User: The target is antibiotic biosynthesis monooxygenase from Pseudomonadota.

Target sequence: MYAVTVLFDIRPEYESNFEARVVRQAAESLDLEPGCRVFDVCRDEDQRNRFFLYEIYDDDDAFRAHLESNHFQAFDDDIRAWVLKKKVWTYRRLRPLG

Starting nanobody, numbered sequentially: QVQLVETGGGLVQPGGSLKLSCAASGSLSDFMSMGWYRQAPGKQRELVATMYGDRTRYSEDSVKGRFTISRDNAKNTVYLQMNSLKPEDTAVYYCNARDRRGGGDDYWGQGTQVTVSS

Folding the sequences together gives this model.
Amino acid sequence: MYAVTVLFDIRPEYESNFEARVVRQAAESLDLEPGCRVFDVCRDEDQRNRFFLYEIYDDDDAFRAHLESNHFQAFDDDIRAWVLKKKVWTYRRLRPLG
Amino acid sequence: QVQLVETGGGLVQPGGSLKLSCAASGSLSDFMSMGWYRQAPGKQRELVATMYGDRTRYSEDSVKGRFTISRDNAKNTVYLQMNSLKPEDTAVYYCNARDRRGGGDDYWGQGTQVTVSS
Repeated sequence: MYAVTVLFDIRPEYESNFEARVVRQAAESLDLEPGCRVFDVCRDEDQRNRFFLYEIYDDDDAFRAHLESNHFQAFDDDIRAWVLKKKVWTYRRLRPLG
Repeated sequence: QVQLVETGGGLVQPGGSLKLSCAASGSLSDFMSMGWYRQAPGKQRELVATMYGDRTRYSEDSVKGRFTISRDNAKNTVYLQMNSLKPEDTAVYYCNARDRRGGGDDYWGQGTQVTVSS
């Protein structure tokens, strides 16, 4: 399995807008992408403009399909002006196996 | 380092046209997307139009009917043709690009002023 983590720092005035939009994106990825297994959205309880995403894909090709999807690109367009910082890390998931 | 340079802004009367250009310092193929955003005084920065490869998206139908995003890969340049300009189109227009390598980094130009005034 291919793991992806994303850190977002969001402009404070758009925190609620981003939360709603990214939760919808998570649902769309799980519903529309057969290769998307996990899409967890977390919000920092202390620094409330900070969000953490934990995503699991079948492989790197499944993640590429996610990035090329219509629903991701719409999300990416919608949120782009709200973002102060975005960082993406990719990993091979060693445990659980698969 | 990616640099984006916008040109083509200016003062224009209602009903007029402008063509904005965004020249990138590298190949357009290095980007997942390129596009145009705008920010009017006292308002949030908002989407105008984007390209993901040959696919285009517009913020609303009224923009789509009046504005056209396009690109020239040989010149590493993205354009915004703006027709039938209205006073409410007055804003600073920003070019944006998103890196293809997993979408970590955004690049923004410094912006070009468009003023539509009678």

Every structure and outcome here is a computed prediction, and no binding has been measured.

What does S33→K + D106→S in the binder do to predicted affinity?

Model: It lowers it. In the parent sequence, S33 in CDR1 hydrogen-bonds to the target's R80, and D106 in CDR3 rests against the same arginine. The mutant has no reliable pose, so its contacts are unknown and neither swap can be singled out.

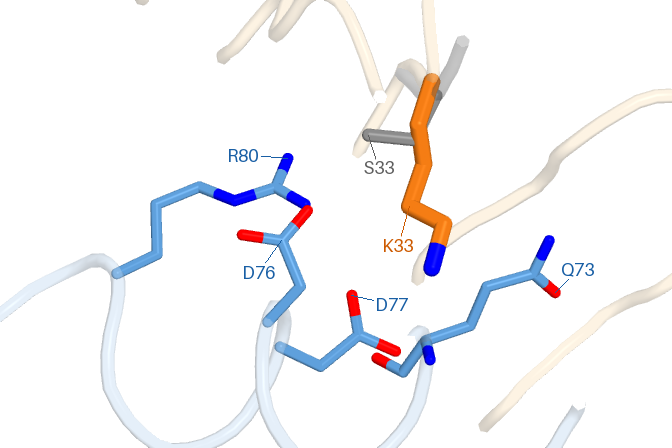
S33→K overlaid on the parent's pose near target Q73, D76, D77 and R80, with the old side chain gray, the new one orange and target residues blue. In every panel, a dashed line is a polar contact in that particular model; the text goes by what most predictions agree on, which may be fewer bonds.

User: Is predicted binding preserved with R55→Y + D106→S?

Model: No, it's reduced. R55 in CDR2 hydrogen-bonds to target N70 and Q73, while D106 lies against target R80. The model cannot place the mutant confidently, so what replaces those contacts is unclear.

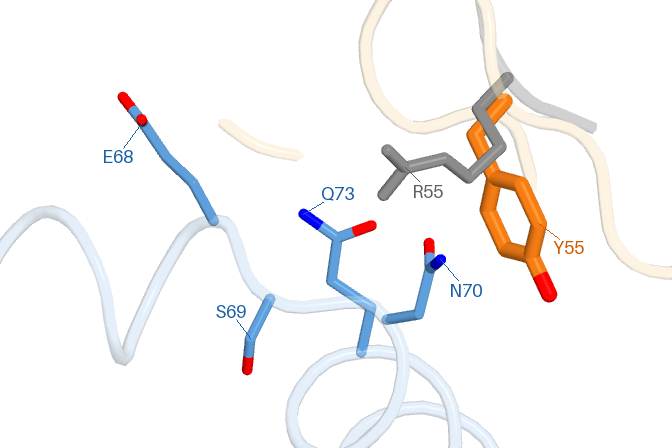
R55→Y overlaid on the parent's pose near target E68, N70 and Q73.

User: Evaluate S33→Y + G103→V: better, worse or equivalent?

Model: A worse binder, as modelled. Both swaps add bulk, one where S33 bonds to target R80 and one where G103 in CDR3 grazes target V88. No dependable pose shows which matters.

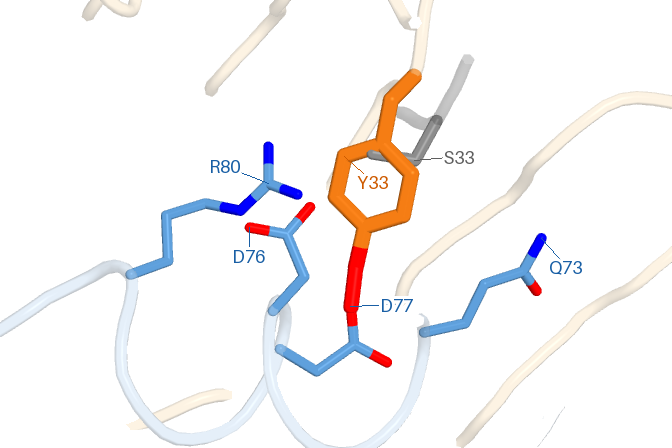
S33→Y beside target Q73, D76, D77 and R80.

User: Does M32→V + R55→H loosen the hold on the target?

Model: Yes, the predicted hold is weaker. M32 in CDR1 only brushes target L67 and F72. Histidine is shorter than arginine and may miss target N70 and Q73, but the mutant's placement is too uncertain to tell.

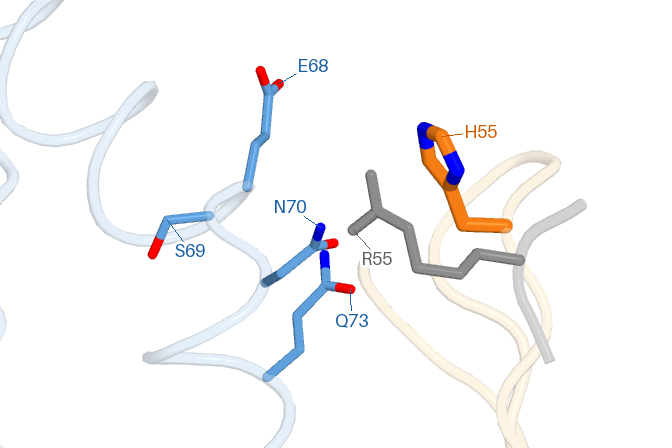
R55→H beside target E68, N70 and Q73.

User: What does Y52→E + N96→M do to affinity?

Model: It is expected to reduce it. Y52 in CDR2 lies against target Q73 and D77, hydrogen-bonding to the Q73 backbone and to D76, D77 and R80. N96 in CDR3 also bonds to R80. Glutamate would put negative charge near two aspartates, and methionine lacks asparagine's polar amide, though no clear pose confirms either explanation.

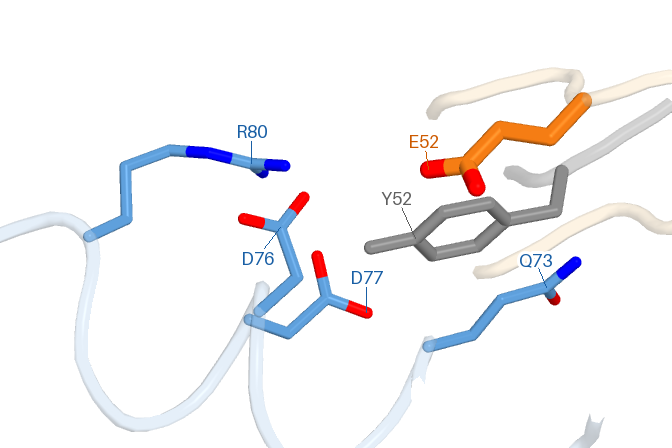
Y52→E beside target Q73, D76, D77 and R80.

User: Does binding survive Y52→R + G103→I?

Model: It drops in the prediction, with no trustworthy pose. Arginine might seem suited to target D76 and D77, but it gives up Y52's ring and would sit near target R80. The larger residue at binder position 103, by target V88, could also contribute.

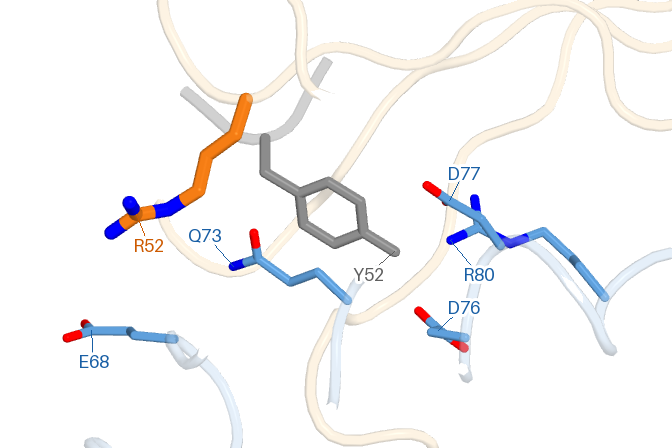
Y52→R overlaid on the parent's pose near target Q73, D76, D77 and R80.

User: Is Y52→S alone better, worse or equivalent?

Model: Predicted worse, and here the loss belongs to one swap. The mutant's pose is unresolved, but serine keeps a hydroxyl, suggesting that the ring and its reach toward target Q73, D76, D77 and R80 are what count.

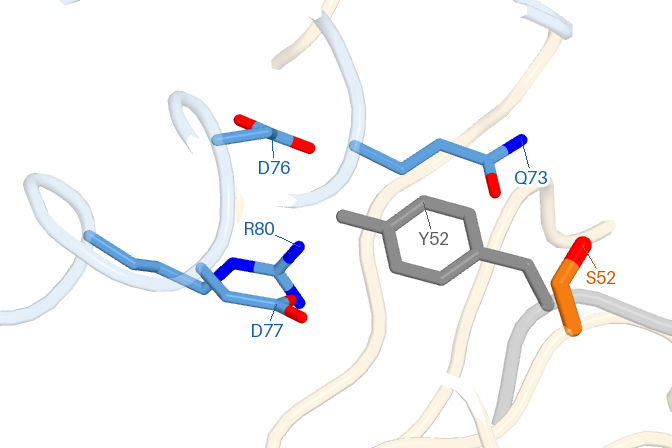
Y52→S overlaid on the parent's pose near target Q73, D76, D77 and R80.

User: Does Y52→R + R55→N weaken the hold?

Model: Yes, the modelled hold is reduced. Both original CDR2 residues bond to target Q73, so this changes neighbouring supports along one helix. No convincing pose emerges to separate their effects.

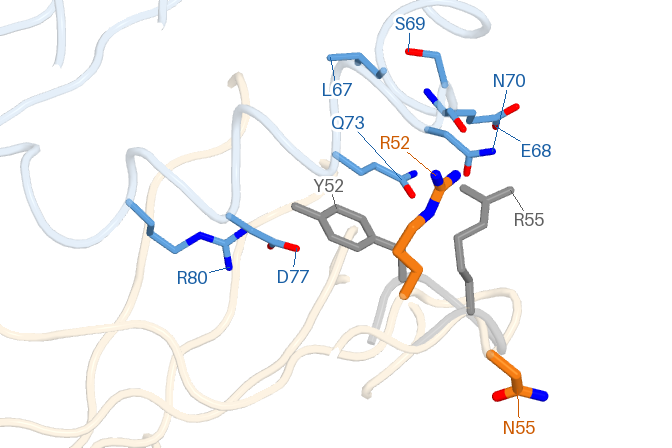
Y52→R + R55→N overlaid on the parent's pose near target N70, Q73, D77 and R80.

User: How does R57→G + R98→K affect affinity?

Model: Predicted affinity falls. R57 in CDR2 lies against target A74 and forms a salt bridge with D77, which glycine cannot do. R98 in CDR3 pairs with target D76 but sits near the positive R80 and K86, and lysine keeps that charge. The mutant's own contacts are uncertain.

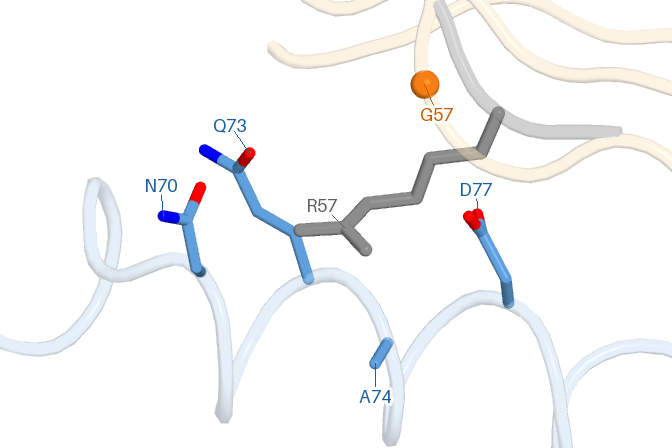
R57→G overlaid on the parent's pose near target Q73, A74 and D77.

User: Is binding preserved with G102→I?

Model: Preserved and improved, the model predicts. G102 in CDR3 hardly reaches target V88, whereas isoleucine nestles against both V88 and F63, probably burying a hydrophobic patch that glycine leaves open. Binder R98 also gains packing with target R80, and binder D106 forms a salt bridge to it. This mutant becomes the parent sequence.

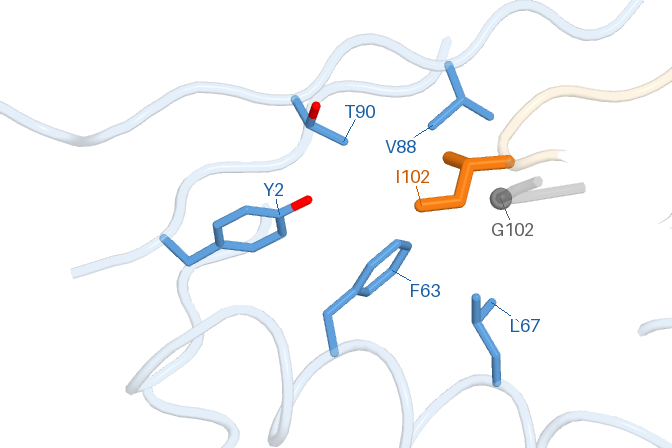
G102→I beside target F63, L67 and V88.

User: Evaluate Y52→R + R98→N: better, worse or equivalent?

Model: Far worse, by prediction. It replaces Y52, with its network of hydrogen bonds, and R98, with its salt bridge to target D76. No credible pose results. The loss fits the earlier Y52 mutants but says little about N98 itself.

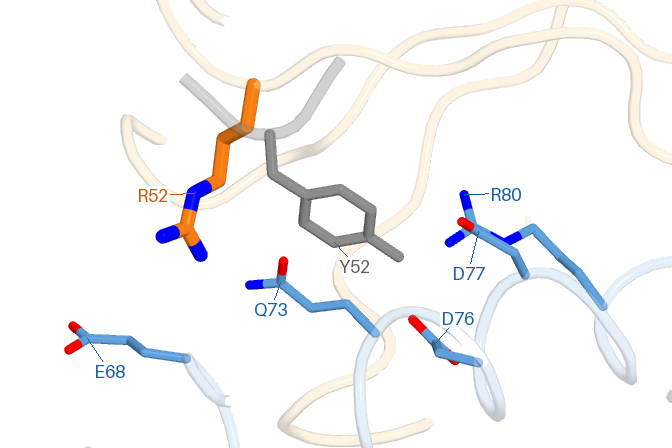
Y52→R overlaid on the parent's pose near target Q73, D76, D77 and R80.

User: Does S33→K alone reduce the hold?

Model: No, the predicted hold is about the same. Lysine trades serine's bond to target R80 for hydrogen bonds to Q73 and salt bridges with D76 and D77. Meanwhile binder Y52 loses target D77 and R80, and both it and binder R55 pick up contacts with target E68. The gains and losses seem to cancel, and the parent sequence keeps S33.

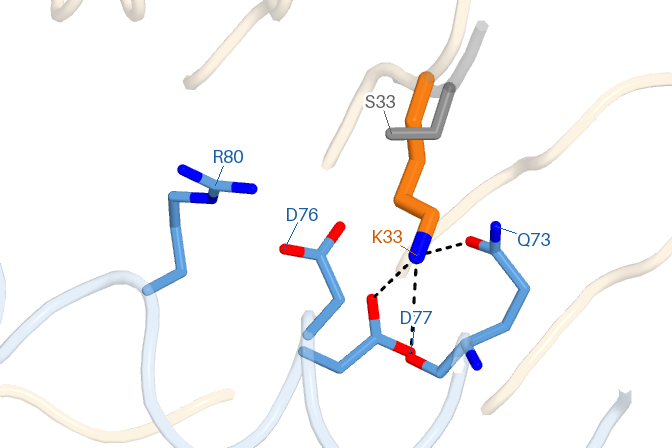
S33→K beside target Q73, D76, D77 and R80.

User: What does Y52→T + R55→T do to affinity?

Model: It reduces computed affinity. T52 still touches target Q73 but makes none of tyrosine's hydrogen bonds. T55 has no lasting contact, where arginine reached target E68, N70 and Q73. Threonine looks too short for these sites, and new packing between binder Y37 and target A81 doesn't compensate.

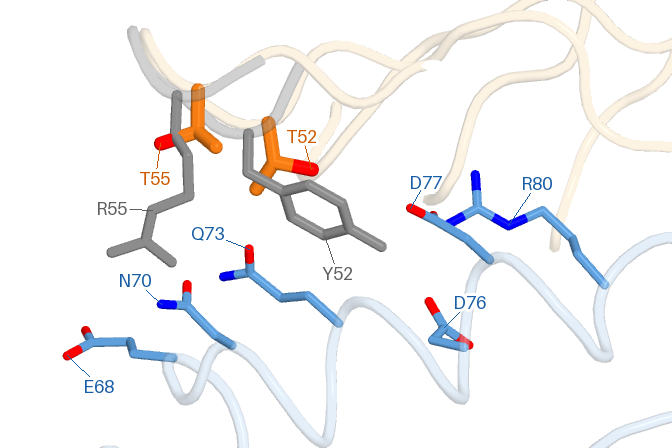
Y52→T + R55→T beside target E68, N70, Q73, D76, D77 and R80.

User: Is binding preserved with S33→D + T50→I?

Model: No, predicted binding falls sharply. S33 bonds to target R80, and T50 in CDR2 bonds to and rests against target D77. Isoleucine removes that hydroxyl, while aspartate adds negative charge near an acidic stretch. Either could hurt, but there is no reliable pose to check.

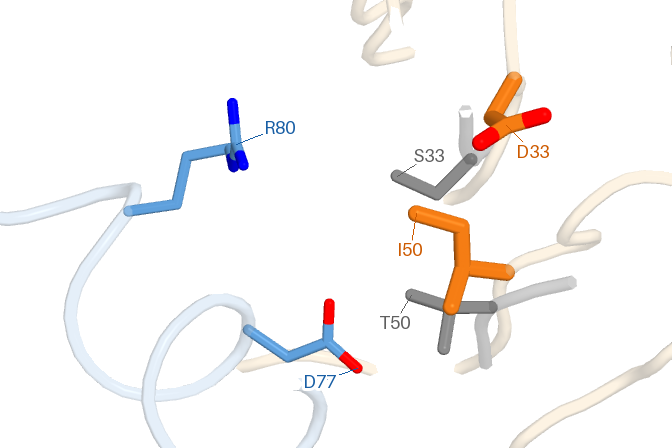
S33→D + T50→I beside target D77 and R80.

User: Is R98→N + G103→N better, worse or equivalent?

Model: A better binder in the model. N98 gives up the salt bridge to target D76 but hydrogen-bonds to R80, plausibly easing repulsion from R80 and K86. N103 goes beyond glycine's glancing contact, lying along target K87 and V88 and bonding to the V88 backbone.

Binder R100 now pairs with target D76 and D77 and touches Q73, while binder S33 loses target R80 and binder Y52 loses target D77. The credit can't be divided, and both swaps enter the parent sequence.

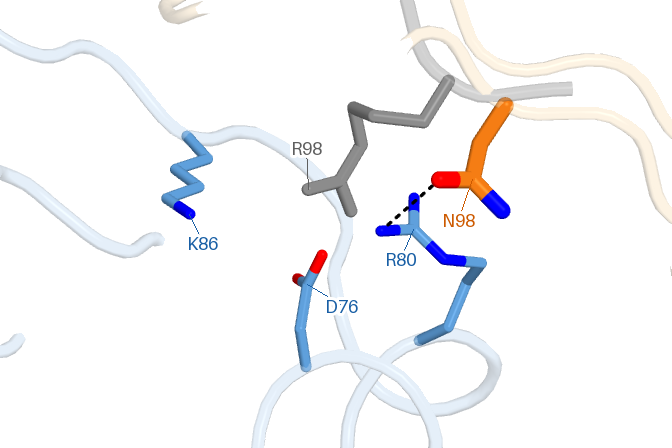
R98→N beside target D76, R80 and K86.

User: Does M32→L + S33→K loosen the hold?

Model: No, the predicted hold becomes firmer. Neither methionine nor leucine at position 32 keeps steady contact with the target. S33 has no stable partner in this parent, whereas K33 hydrogen-bonds to target Q73 and forms a salt bridge with D77. Binder Y52, R55 and R100 each lose a contact with Q73.

Lysine may help now because serine has no bond left to sacrifice, but an indirect effect of L32 can't be excluded. Both swaps are carried forward.

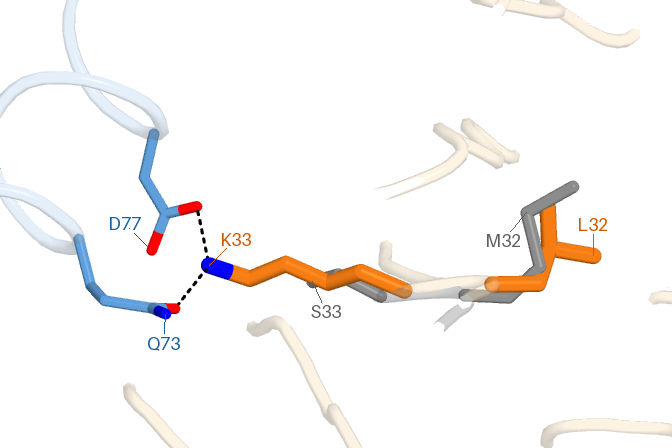
M32→L + S33→K beside target Q73 and D77.

User: On this parent, what does R55→Y + D106→S do to affinity?

Model: It raises predicted affinity. R55 bonded to target N70 and the E68 backbone. Y55 instead lies against target Q73 and D77, bonding to D77 and the A74 backbone. S106 gives up the salt bridge to target R80 and only skims it. Binder K33 adds bonds to target D76 and the Q73 backbone, and binder R57 to the A74 backbone.

Both swaps are kept, though neither is isolated. The same pair hurt the starting design, so its value evidently depends on the surrounding sequence.

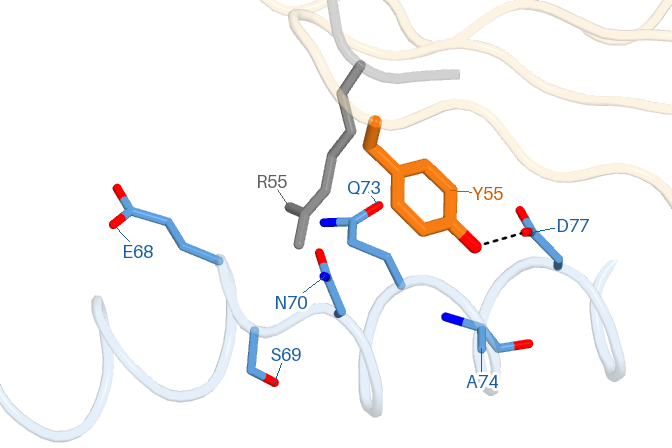
R55→Y beside target E68, N70, Q73, A74 and D77.

User: Which design comes out best, and what does this target want?

Model: That mutant is best, carrying M32→L + S33→K + R55→Y + R98→N + G102→I + G103→N + D106→S. It is predicted to bind far better than the start, with moderate confidence in its interface.

Final sequence: QVQLVETGGGLVQPGGSLKLSCAASGSLSDFLKMGWYRQAPGKQRELVATMYGDYTRYSEDSVKGRFTISRDNAKNTVYLQMNSLKPEDTAVYYCNANDRRINGDSYWGQGTQVTVSS

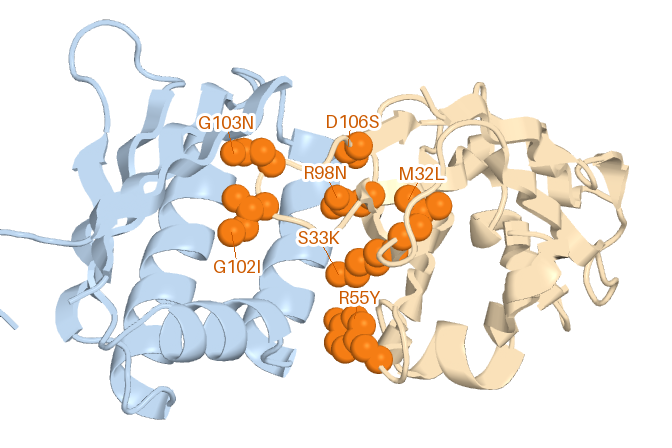
The final complex, with the target pale blue, the binder pale orange and side chains that differ from the start as orange spheres.

The predictions favor covering the target's helix from Q73 to A81. Its acidic D76, D77 and D78 suit long, positive side chains, supplied by binder K33, R57 and R100. Binder T50 and Y55 offer hydroxyls to D77, and the rings of Y52 and Y55 cover Q73. Target R80 sits against neutral binder residues: Y37, N96, N98 and W108.

Beside that helix, they favor a hydrophobic side chain at binder 102 for target F63 and V88, the only gain traced to a single swap. A small amide at binder 103 suits the backbone of target V88.

They argue against replacing Y52, since every mutant doing so fares worse. Stripping T50's hydroxyl, removing R57 or making position 33 acidic also looks risky, although each appears only in a pair. K33, Y55 and S106 are favored only in combination, once CDR3 has gained its contacts around target V88.